Interviewer: The target's only tryptophan lies on a strand, near a patch of phenylalanines. The target is a cold shock domain-containing protein from Gammaproteobacteria, with this sequence: MSKSPKGRSGQSPKRKPAAKPANRPAPVNSAKETGIVKWFNVKKGFGFITRDAGDDIFVHYRNIEGNGRRAIAEGDRVQFVVIDGDKGLQADEVETI

The binder is a nanobody, numbered sequentially along its chain, and starts as: EVQLLESGGGLVQAGDSLRLSCAASGRTVSVIYMGWFRQAPGKEREFVAAIEVYLDGTYYADSVKGRFTISRDNAKNTVYLQMNSLKPEDTAIYYCAAITYSDDDTYDDPSEYIYWGQGTQVTVSS

Folding the sequences together gives this model.
Amino acid sequence: MSKSPKGRSGQSPKRKPAAKPANRPAPVNSAKETGIVKWFNVKKGFGFITRDAGDDIFVHYRNIEGNGRRAIAEGDRVQFVVIDGDKGLQADEVETI
Amino acid sequence: EVQLLESGGGLVQAGDSLRLSCAASGRTVSVIYMGWFRQAPGKEREFVAAIEVYLDGTYYADSVKGRFTISRDNAKNTVYLQMNSLKPEDTAIYYCAAITYSDDDTYDDPSEYIYWGQGTQVTVSS
């Protein structure tokens, strides 16, 4: 049985990312960072990214662009912004690259 | 590594309140649960309460529900256990503990906790 291929979509017009919830903090720095997903637990909906600087940063599925808990996996290269929320630094606007 | 330092234990009367503190230091970014366990003389260490560091979950042993409240000050990396309506059976050494990874609901299993404080004594006299 073949795997479900992730076919490349055609050249569709880019769409603006979904609006963030009103209570989400602004990014600490608008410049995006890159890193690698250290692990992501699909059941719990969160995980960690190892930033290029070597520090880990928390990521929740709500802060990942695309479709939910399955948008990233261990080993994926990602880009993201850093936010400083009530519970500390977190990755936001996370997407694979 | 993560270091945990408990404080706030002591000798009190039944019906009194105490607040325990657990300050975390070191590489705390990967801590996902912090919890309290207790051990009375001659007994096994038992779960008291746990809190999710990055999410909103709090969890309690049945024996302390309604009396104990766990909370966290994220800016200080400090977890608190507010213990109200204390009873003599609450007498124990209270340990703070932390998990840096979990695939399951393991917040109440002491064998899953990697980092432990040295403990603080709580004694409740009748």
């Amino acid at each position: 049985m073949s795997k479900s291929p992730k076919g490349r979509s055609g050249q569709s017009p880019k769409r603006k990312p979904a609006a963030k919830p009103a209570n989400r903090p602004a990014p600490v720095n608008s410049a995006k960072e890159t890193g690698i997903v250290k692990w992501f637990n699909v059941k719990k909906g969160f995980g960690f990214i190892t930033r290029d600087a070597g520090d880990d940063i928390f990521v929740h599925y709500r802060n990942i662009e695309g479709n939910g808990r399955r948008a990233i996996a261990e080993g994926d290269r990602v880009q993201f912004v850093v936010i400083d929320g009530d519970k500390g630094l977190q990755a936001d606007e996370v997407e694979t690259i | 590594e993560v270091q945990l330092l408990e404080s706030g234990g002591g000798l009190v009367q039944a019906g009194d309140s105490l607040r325990l503190s657990c300050a975390a230091s070191g590489r705390t970014v990967s801590v996902i649960y912090m919890g309290w366990f207790r051990q009375a003389p001659g007994k096994e260490r038992e779960f008291v309460a746990a809190i999710e560091v990055y999410l909103d979950g709090t969890y309690y042993a049945d024996s302390v529900k309604g009396r104990f409240t766990i909370s966290r000050d994220n800016a200080k990396n400090t977890v608190y256990l507010q213990m109200n309506s204390l009873k003599p059976e609450d007498t124990a050494i209270y340990y703070c503990a932390a998990i840096t990874y979990s695939d399951d609901d393991t917040y109440d299993d002491p064998s899953e906790y990697i980092y432990w404080g040295q403990g603080t004594q709580v004694t409740v006299s009748s």

How do they meet?

Designer: All structures and binding outcomes here are computed predictions, with none measured. The binder's Tyr101 rests on that tryptophan, Trp39, while its Ile32, Tyr54 and Leu55 cover target Phe46, Phe48 and Phe58. Binder Asp56 and Asp105 form salt bridges with target Lys87 and Lys44, respectively.

Interviewer: Do Tyr54→Trp and Ile99→Lys leave binding better or worse?

Designer: Far better, as predicted, so this mutant becomes the current lead. In CDR2, Trp54 keeps tyrosine's contacts with target Phe48 and Phe58, and its larger ring also reaches Lys87 and Gly88. Target Lys44 changes partners, from binder Tyr33 to Glu52. Position 99 in CDR3 has no steady contact either way, making tryptophan the likelier contributor, though the edits aren't separated.

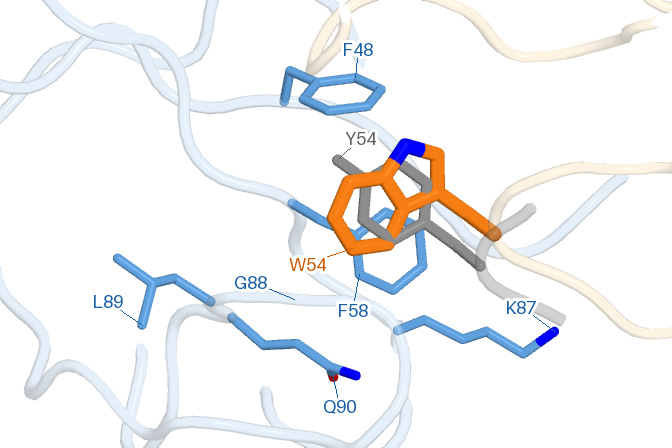
Tyr54→Trp, with the old side chain gray, the new one orange, and target residues including Phe48, Phe58, Lys87 and Gly88 blue. In every panel, a dashed line is a polar contact in that particular model; the discussion ignores those that don't recur across predictions.

Interviewer: Pick the word for binding with Val53→Thr and Leu55→Phe: stronger or weaker?

Designer: Neither; it's predicted about equal, and the lead stands. Leu55 touches target Phe46, and phenylalanine adds Phe58 and His60, but its backbone hydrogen bond to Lys87 goes, as does binder Glu52's salt bridge. Gains and losses may cancel. Position 53 only grazes target Lys87 in either form.

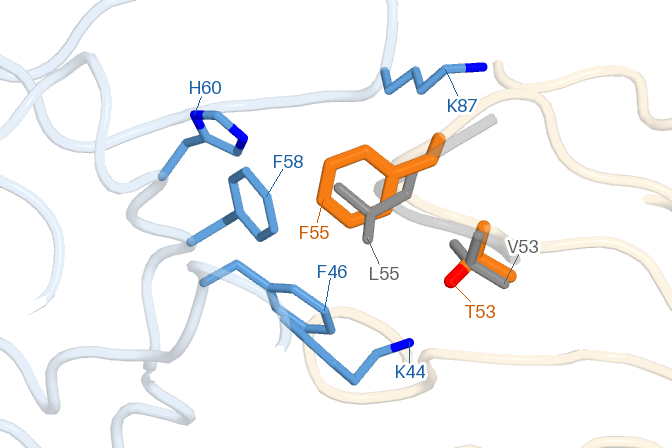
Leu55→Phe and Val53→Thr with target Phe46, Phe58, His60 and Lys87.

Interviewer: Is Leu55→Glu an upgrade?

Designer: No, a predicted downgrade. The contact with target Phe46 and the backbone bond to Lys87 both survive, so I infer a cost for placing a charge against an aromatic surface.

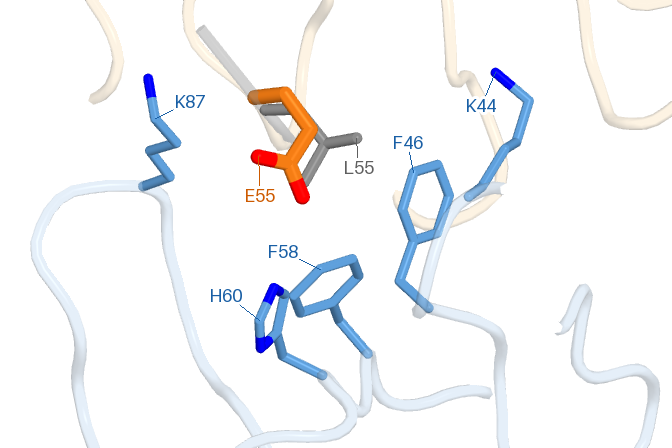
Leu55→Glu with target Phe46, Phe58 and Lys87.

Interviewer: How would you categorise Asp104→Gln for affinity?

Designer: Neutral, by prediction, so it isn't kept. Neither side chain at this CDR3 position makes a lasting contact with the target.

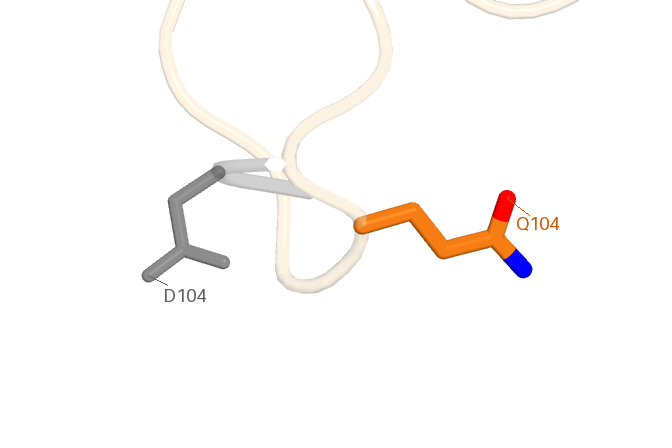
Asp104→Gln, with the old binder laid onto the new pose and no target residue close enough to draw.

Interviewer: Do Trp54→Gln and Leu55→Thr strengthen the binder's hold?

Designer: No, predicted binding gets much weaker. The mutant can't be placed reliably on the target. Smaller, polar side chains replace two that covered target Phe46, Phe48 and Phe58, which probably removes the hydrophobic anchor.

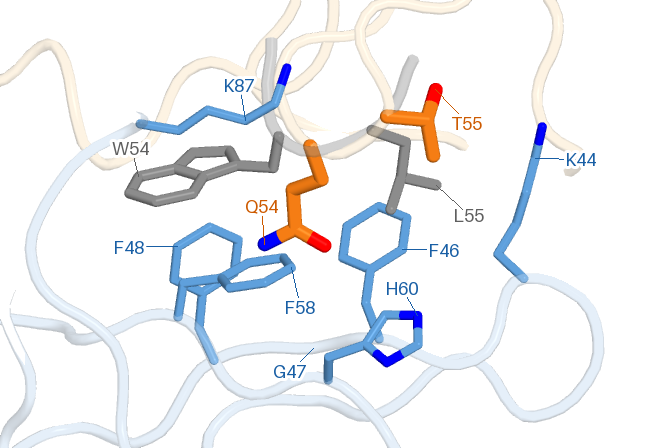
Trp54→Gln and Leu55→Thr laid onto the lead's pose, with target Phe46, Phe48 and Phe58.

Interviewer: Better or worse with Trp54→Tyr and Tyr101→Glu?

Designer: Far worse, the prediction says. Tyr54 falls short of target Lys87 and Gly88. In CDR3, Glu101 stays on target Trp39, adds Phe48 and forms a salt bridge with Lys38, but sits near the target's negatively charged Asp56. The smaller ring, the repulsion or both could be responsible.

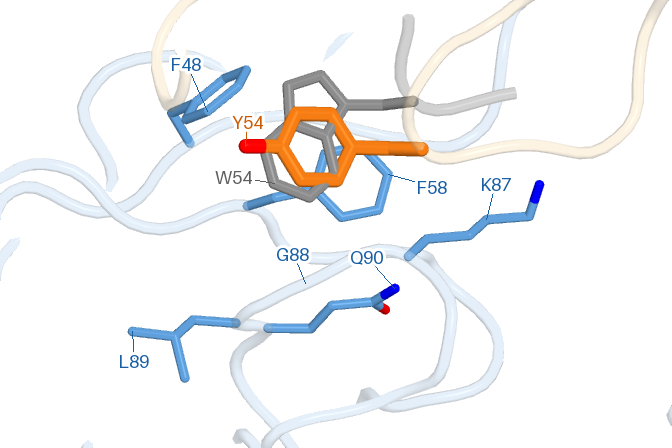
Trp54→Tyr with target Phe48, Phe58, Lys87 and Gly88.

Interviewer: Stronger or weaker with Leu55→His and Asp104→Gly?

Designer: Much weaker in the model, with no dependable pose to inspect. Histidine may be too polar to replace leucine against target Phe46, and glycine may loosen CDR3, but both ideas are conjecture.

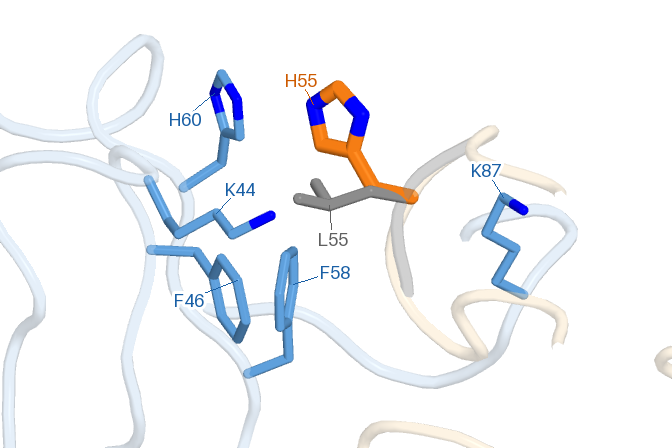
Leu55→His laid onto the lead's pose, with target Phe46, Phe58 and His60.

Interviewer: Is Val29→Met an upgrade over the current lead?

Designer: No, it's computed to be a downgrade. Val29 in CDR1 sits against the target's Asp56, whereas methionine merely brushes that residue, Phe48, Ile57 and Leu89. A compact, branched side chain seems to fit better than a long, flexible one.

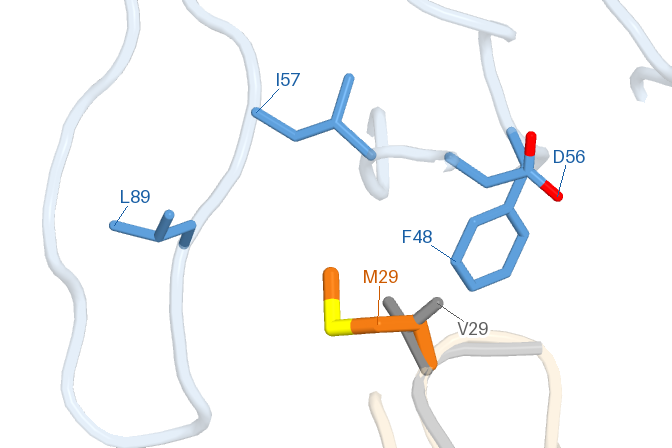
Val29→Met with target Phe48, Asp56, Ile57 and Leu89.

Interviewer: Categorise Leu55→Met: affinity-enhancing, reducing or neutral?

Designer: Affinity-neutral as modelled, so leucine stays. Methionine keeps target Phe46 and the backbone bond to Lys87 while adding Phe58 and His60. The site apparently accepts another hydrophobic side chain, but wider contact doesn't guarantee a gain.

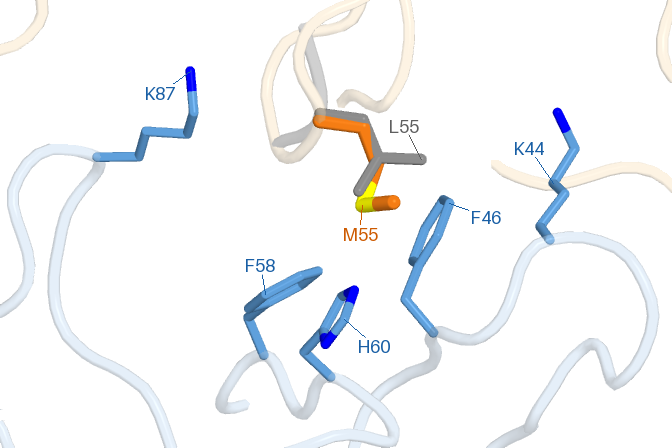
Leu55→Met with target Phe46, Phe58, His60 and Lys87.

Interviewer: Do Val29→His and Glu52→Tyr tighten the grip?

Designer: No, it's expected to weaken greatly. His29 still meets the target's Asp56. In CDR2, position 52 trades its salt bridge with target Lys44 for contact with Phe46, and binder Leu55 loses its backbone bond. Those polar losses may matter, but neither edit can be singled out.

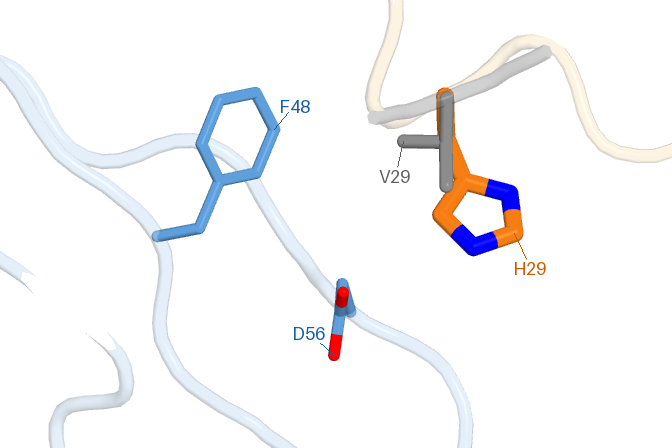
Val29→His with target Phe48 and Asp56.

Interviewer: Do Leu55→Phe and Thr100→Lys leave binding better or worse?

Designer: Better, by prediction, and both join the current lead. Phe55 spans target Phe46, Phe58 and His60, this time retaining the backbone bond to Lys87. The binder shifts, bringing its Tyr59 onto target Pro13 and its Tyr101 onto target Lys38, while Glu52's salt bridge goes. Position 100 in CDR3 has no stable contact before or after. Since phenylalanine brings no gain when paired with Thr53, the credit stays with this pair.

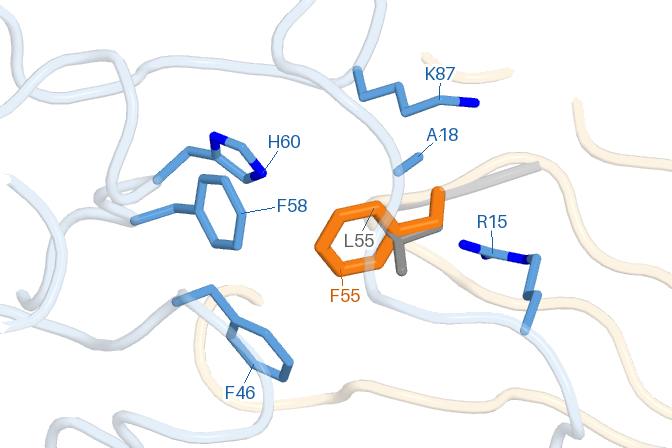
Leu55→Phe, with the old binder laid onto the new pose, beside target Phe46, Phe58, His60 and Lys87.

Interviewer: Trp54→Tyr with Thr106→Tyr: stronger or weaker?

Designer: Far weaker, as computed. Position 54 again loses target Lys87 and Gly88, while position 106 in CDR3 keeps target Gly10 and Gln11. The pose moves, and binder Tyr101 leaves target Lys38 and Phe48 for other partners. Both mutants that restore Tyr54 fare badly, which suggests the larger ring matters.

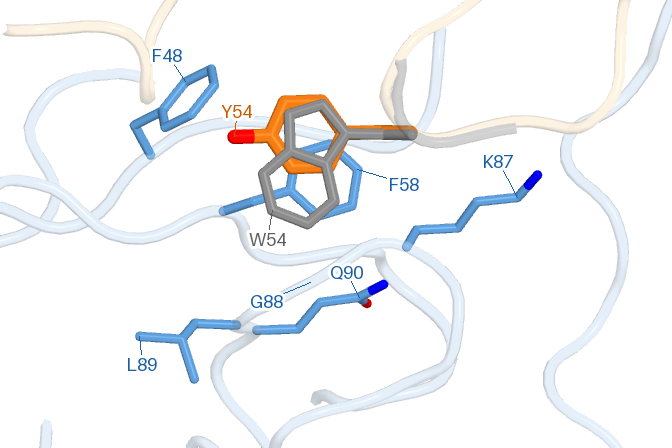
Trp54→Tyr beside target Phe48, Phe58, Lys87 and Gly88.

Interviewer: Are Val29→Thr and Ser102→Lys an upgrade?

Designer: No, a modelled downgrade. Threonine, shaped like valine, preserves the contacts with target Phe48 and Asp56. In CDR3, position 102 loses its backbone hydrogen bond to target Lys44, and neighbouring Tyr101 and Asp103 lose contacts too. A disturbed CDR3 is plausible, though unproven.

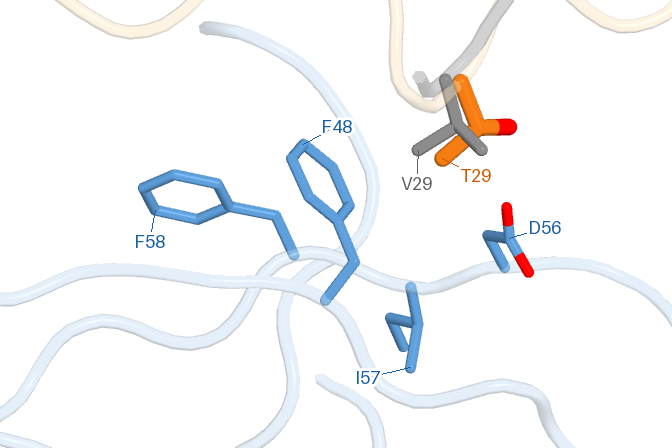
Val29→Thr with target Phe48, Asp56 and Ile57.

Interviewer: Which category fits Ser30→Thr?

Designer: Affinity-enhancing in the prediction, and this mutant becomes the current lead. Serine in CDR1 hardly reaches target Phe48, while threonine settles against both Phe48 and Asp56. Binder Val29 also gains target Ile57. The extra methyl group probably fills a small gap beside the aromatic patch.

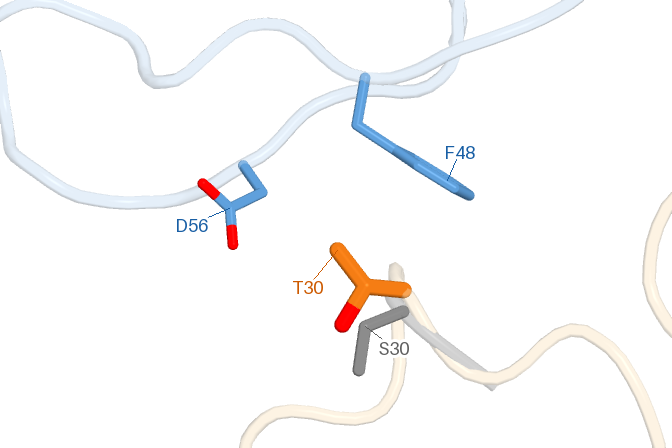
Ser30→Thr with target Phe48 and Asp56.

Interviewer: Does Trp54→Asn strengthen the hold?

Designer: No, predicted binding falls sharply, and no trustworthy pose emerges. This single edit isolates position 54. A small amide presumably can't replace the broad ring lying across target Phe48, Phe58, Lys87 and Gly88.

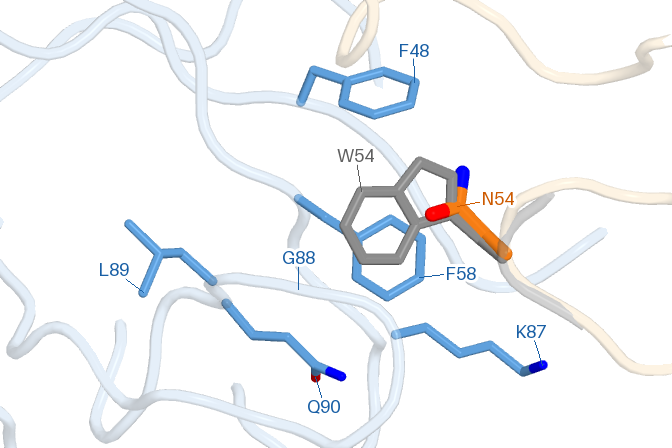
Trp54→Asn laid onto the lead's pose, with target Phe48, Phe58, Lys87 and Gly88.

Interviewer: Better or worse with the binder's Asp56→Glu and Pro110→Val?

Designer: Far worse, as modelled. The CDR2 aspartate forms a salt bridge with target Lys87, which glutamate scarcely touches despite having the same charge, so length may matter. Position 110 has no steady contact either way, though losing proline could alter CDR3's shape.

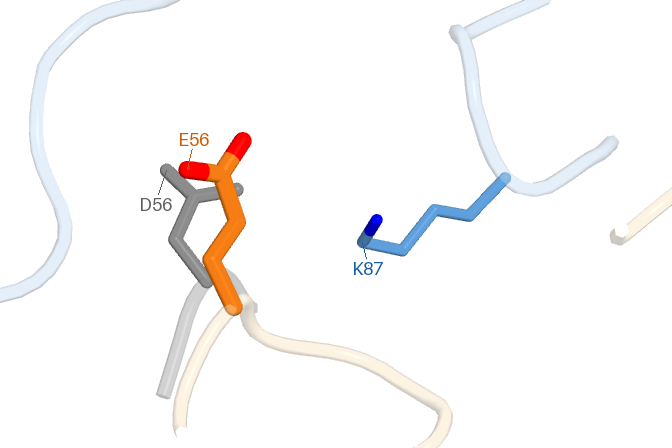
Binder Asp56→Glu with target Lys87.

Interviewer: And Asp108→His, stronger or weaker?

Designer: Predicted weaker. Asp108 in CDR3 lies against Gly10 and Gln11 in the target's N-terminal stretch and hydrogen-bonds to Gln11's backbone. Histidine loses all of that, and the pose shifts. The short carboxylate seems better suited to catching that backbone.

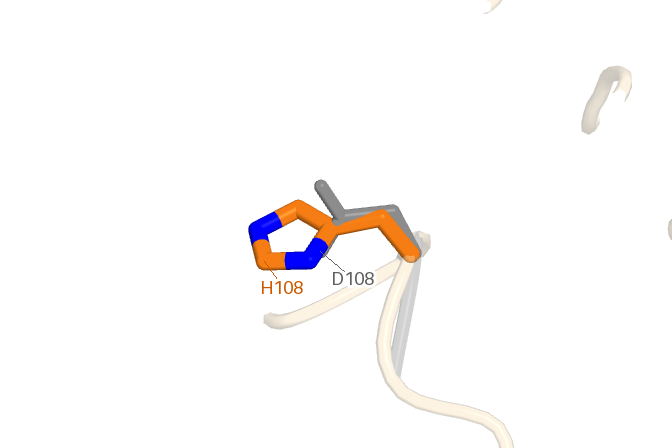
Asp108→His, with the old binder laid onto the new pose and no target residue near enough to draw.

Interviewer: Is Tyr107→Trp an upgrade?

Designer: No, it's predicted to be a sideways move, so tyrosine stays. Tyr107 in CDR3 lies along target Gln11, Ser12 and Pro13, with a bond between its backbone and Gln11's. In a shifted pose, tryptophan instead touches target Ser4 and Pro5, hydrogen-bonding to Ser4. One set of contacts may substitute for the other.

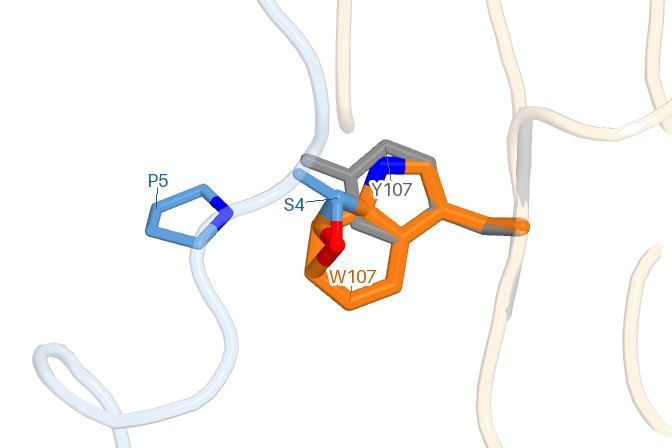
Tyr107→Trp, with the old binder laid onto the new pose, beside target Ser4 and Pro5.

Interviewer: Which design comes out best overall?

Designer: The one carrying Ser30→Thr, Tyr54→Trp, Leu55→Phe, Ile99→Lys and Thr100→Lys. It's predicted to bind far better than the start, with a confidently modelled interface. Its sequence is: EVQLLESGGGLVQAGDSLRLSCAASGRTVTVIYMGWFRQAPGKEREFVAAIEVWFDGTYYADSVKGRFTISRDNAKNTVYLQMNSLKPEDTAIYYCAAKKYSDDDTYDDPSEYIYWGQGTQVTVSS

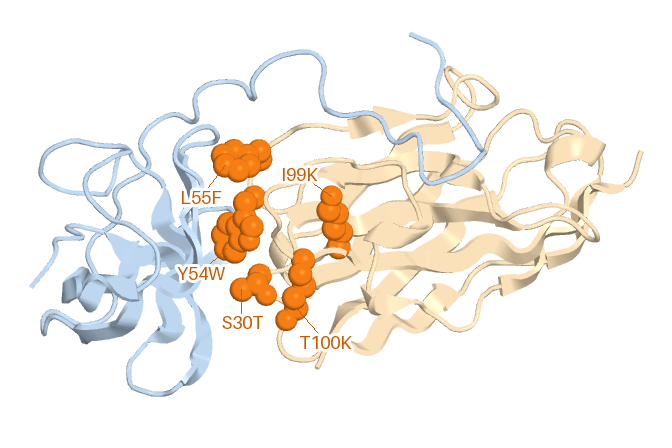
The whole final complex, with the target pale blue, the binder pale orange and side chains that differ from the start as orange spheres.

Interviewer: So what does this target want from a binder?

Designer: The predictions favor hydrophobic cover for its aromatic face: tryptophan at binder position 54 over target Phe48 and Phe58, and a nonpolar side chain at 55 over target Phe46, with phenylalanine doing best alongside binder Lys100. They favor compact, branched Val29 and Thr30 beside target Phe48, with binder Ile32 on the same patch and Tyr101 on target Trp39.

Around that core, they favor keeping the binder's short acids, Asp56 for target Lys87 and Asp108 for the backbone of target Gln11. They argue against shrinking binder position 54, putting charged or polar side chains at 55, or lengthening 29. More tentatively, they also disfavor an acid at 101, close to the target's own Asp56.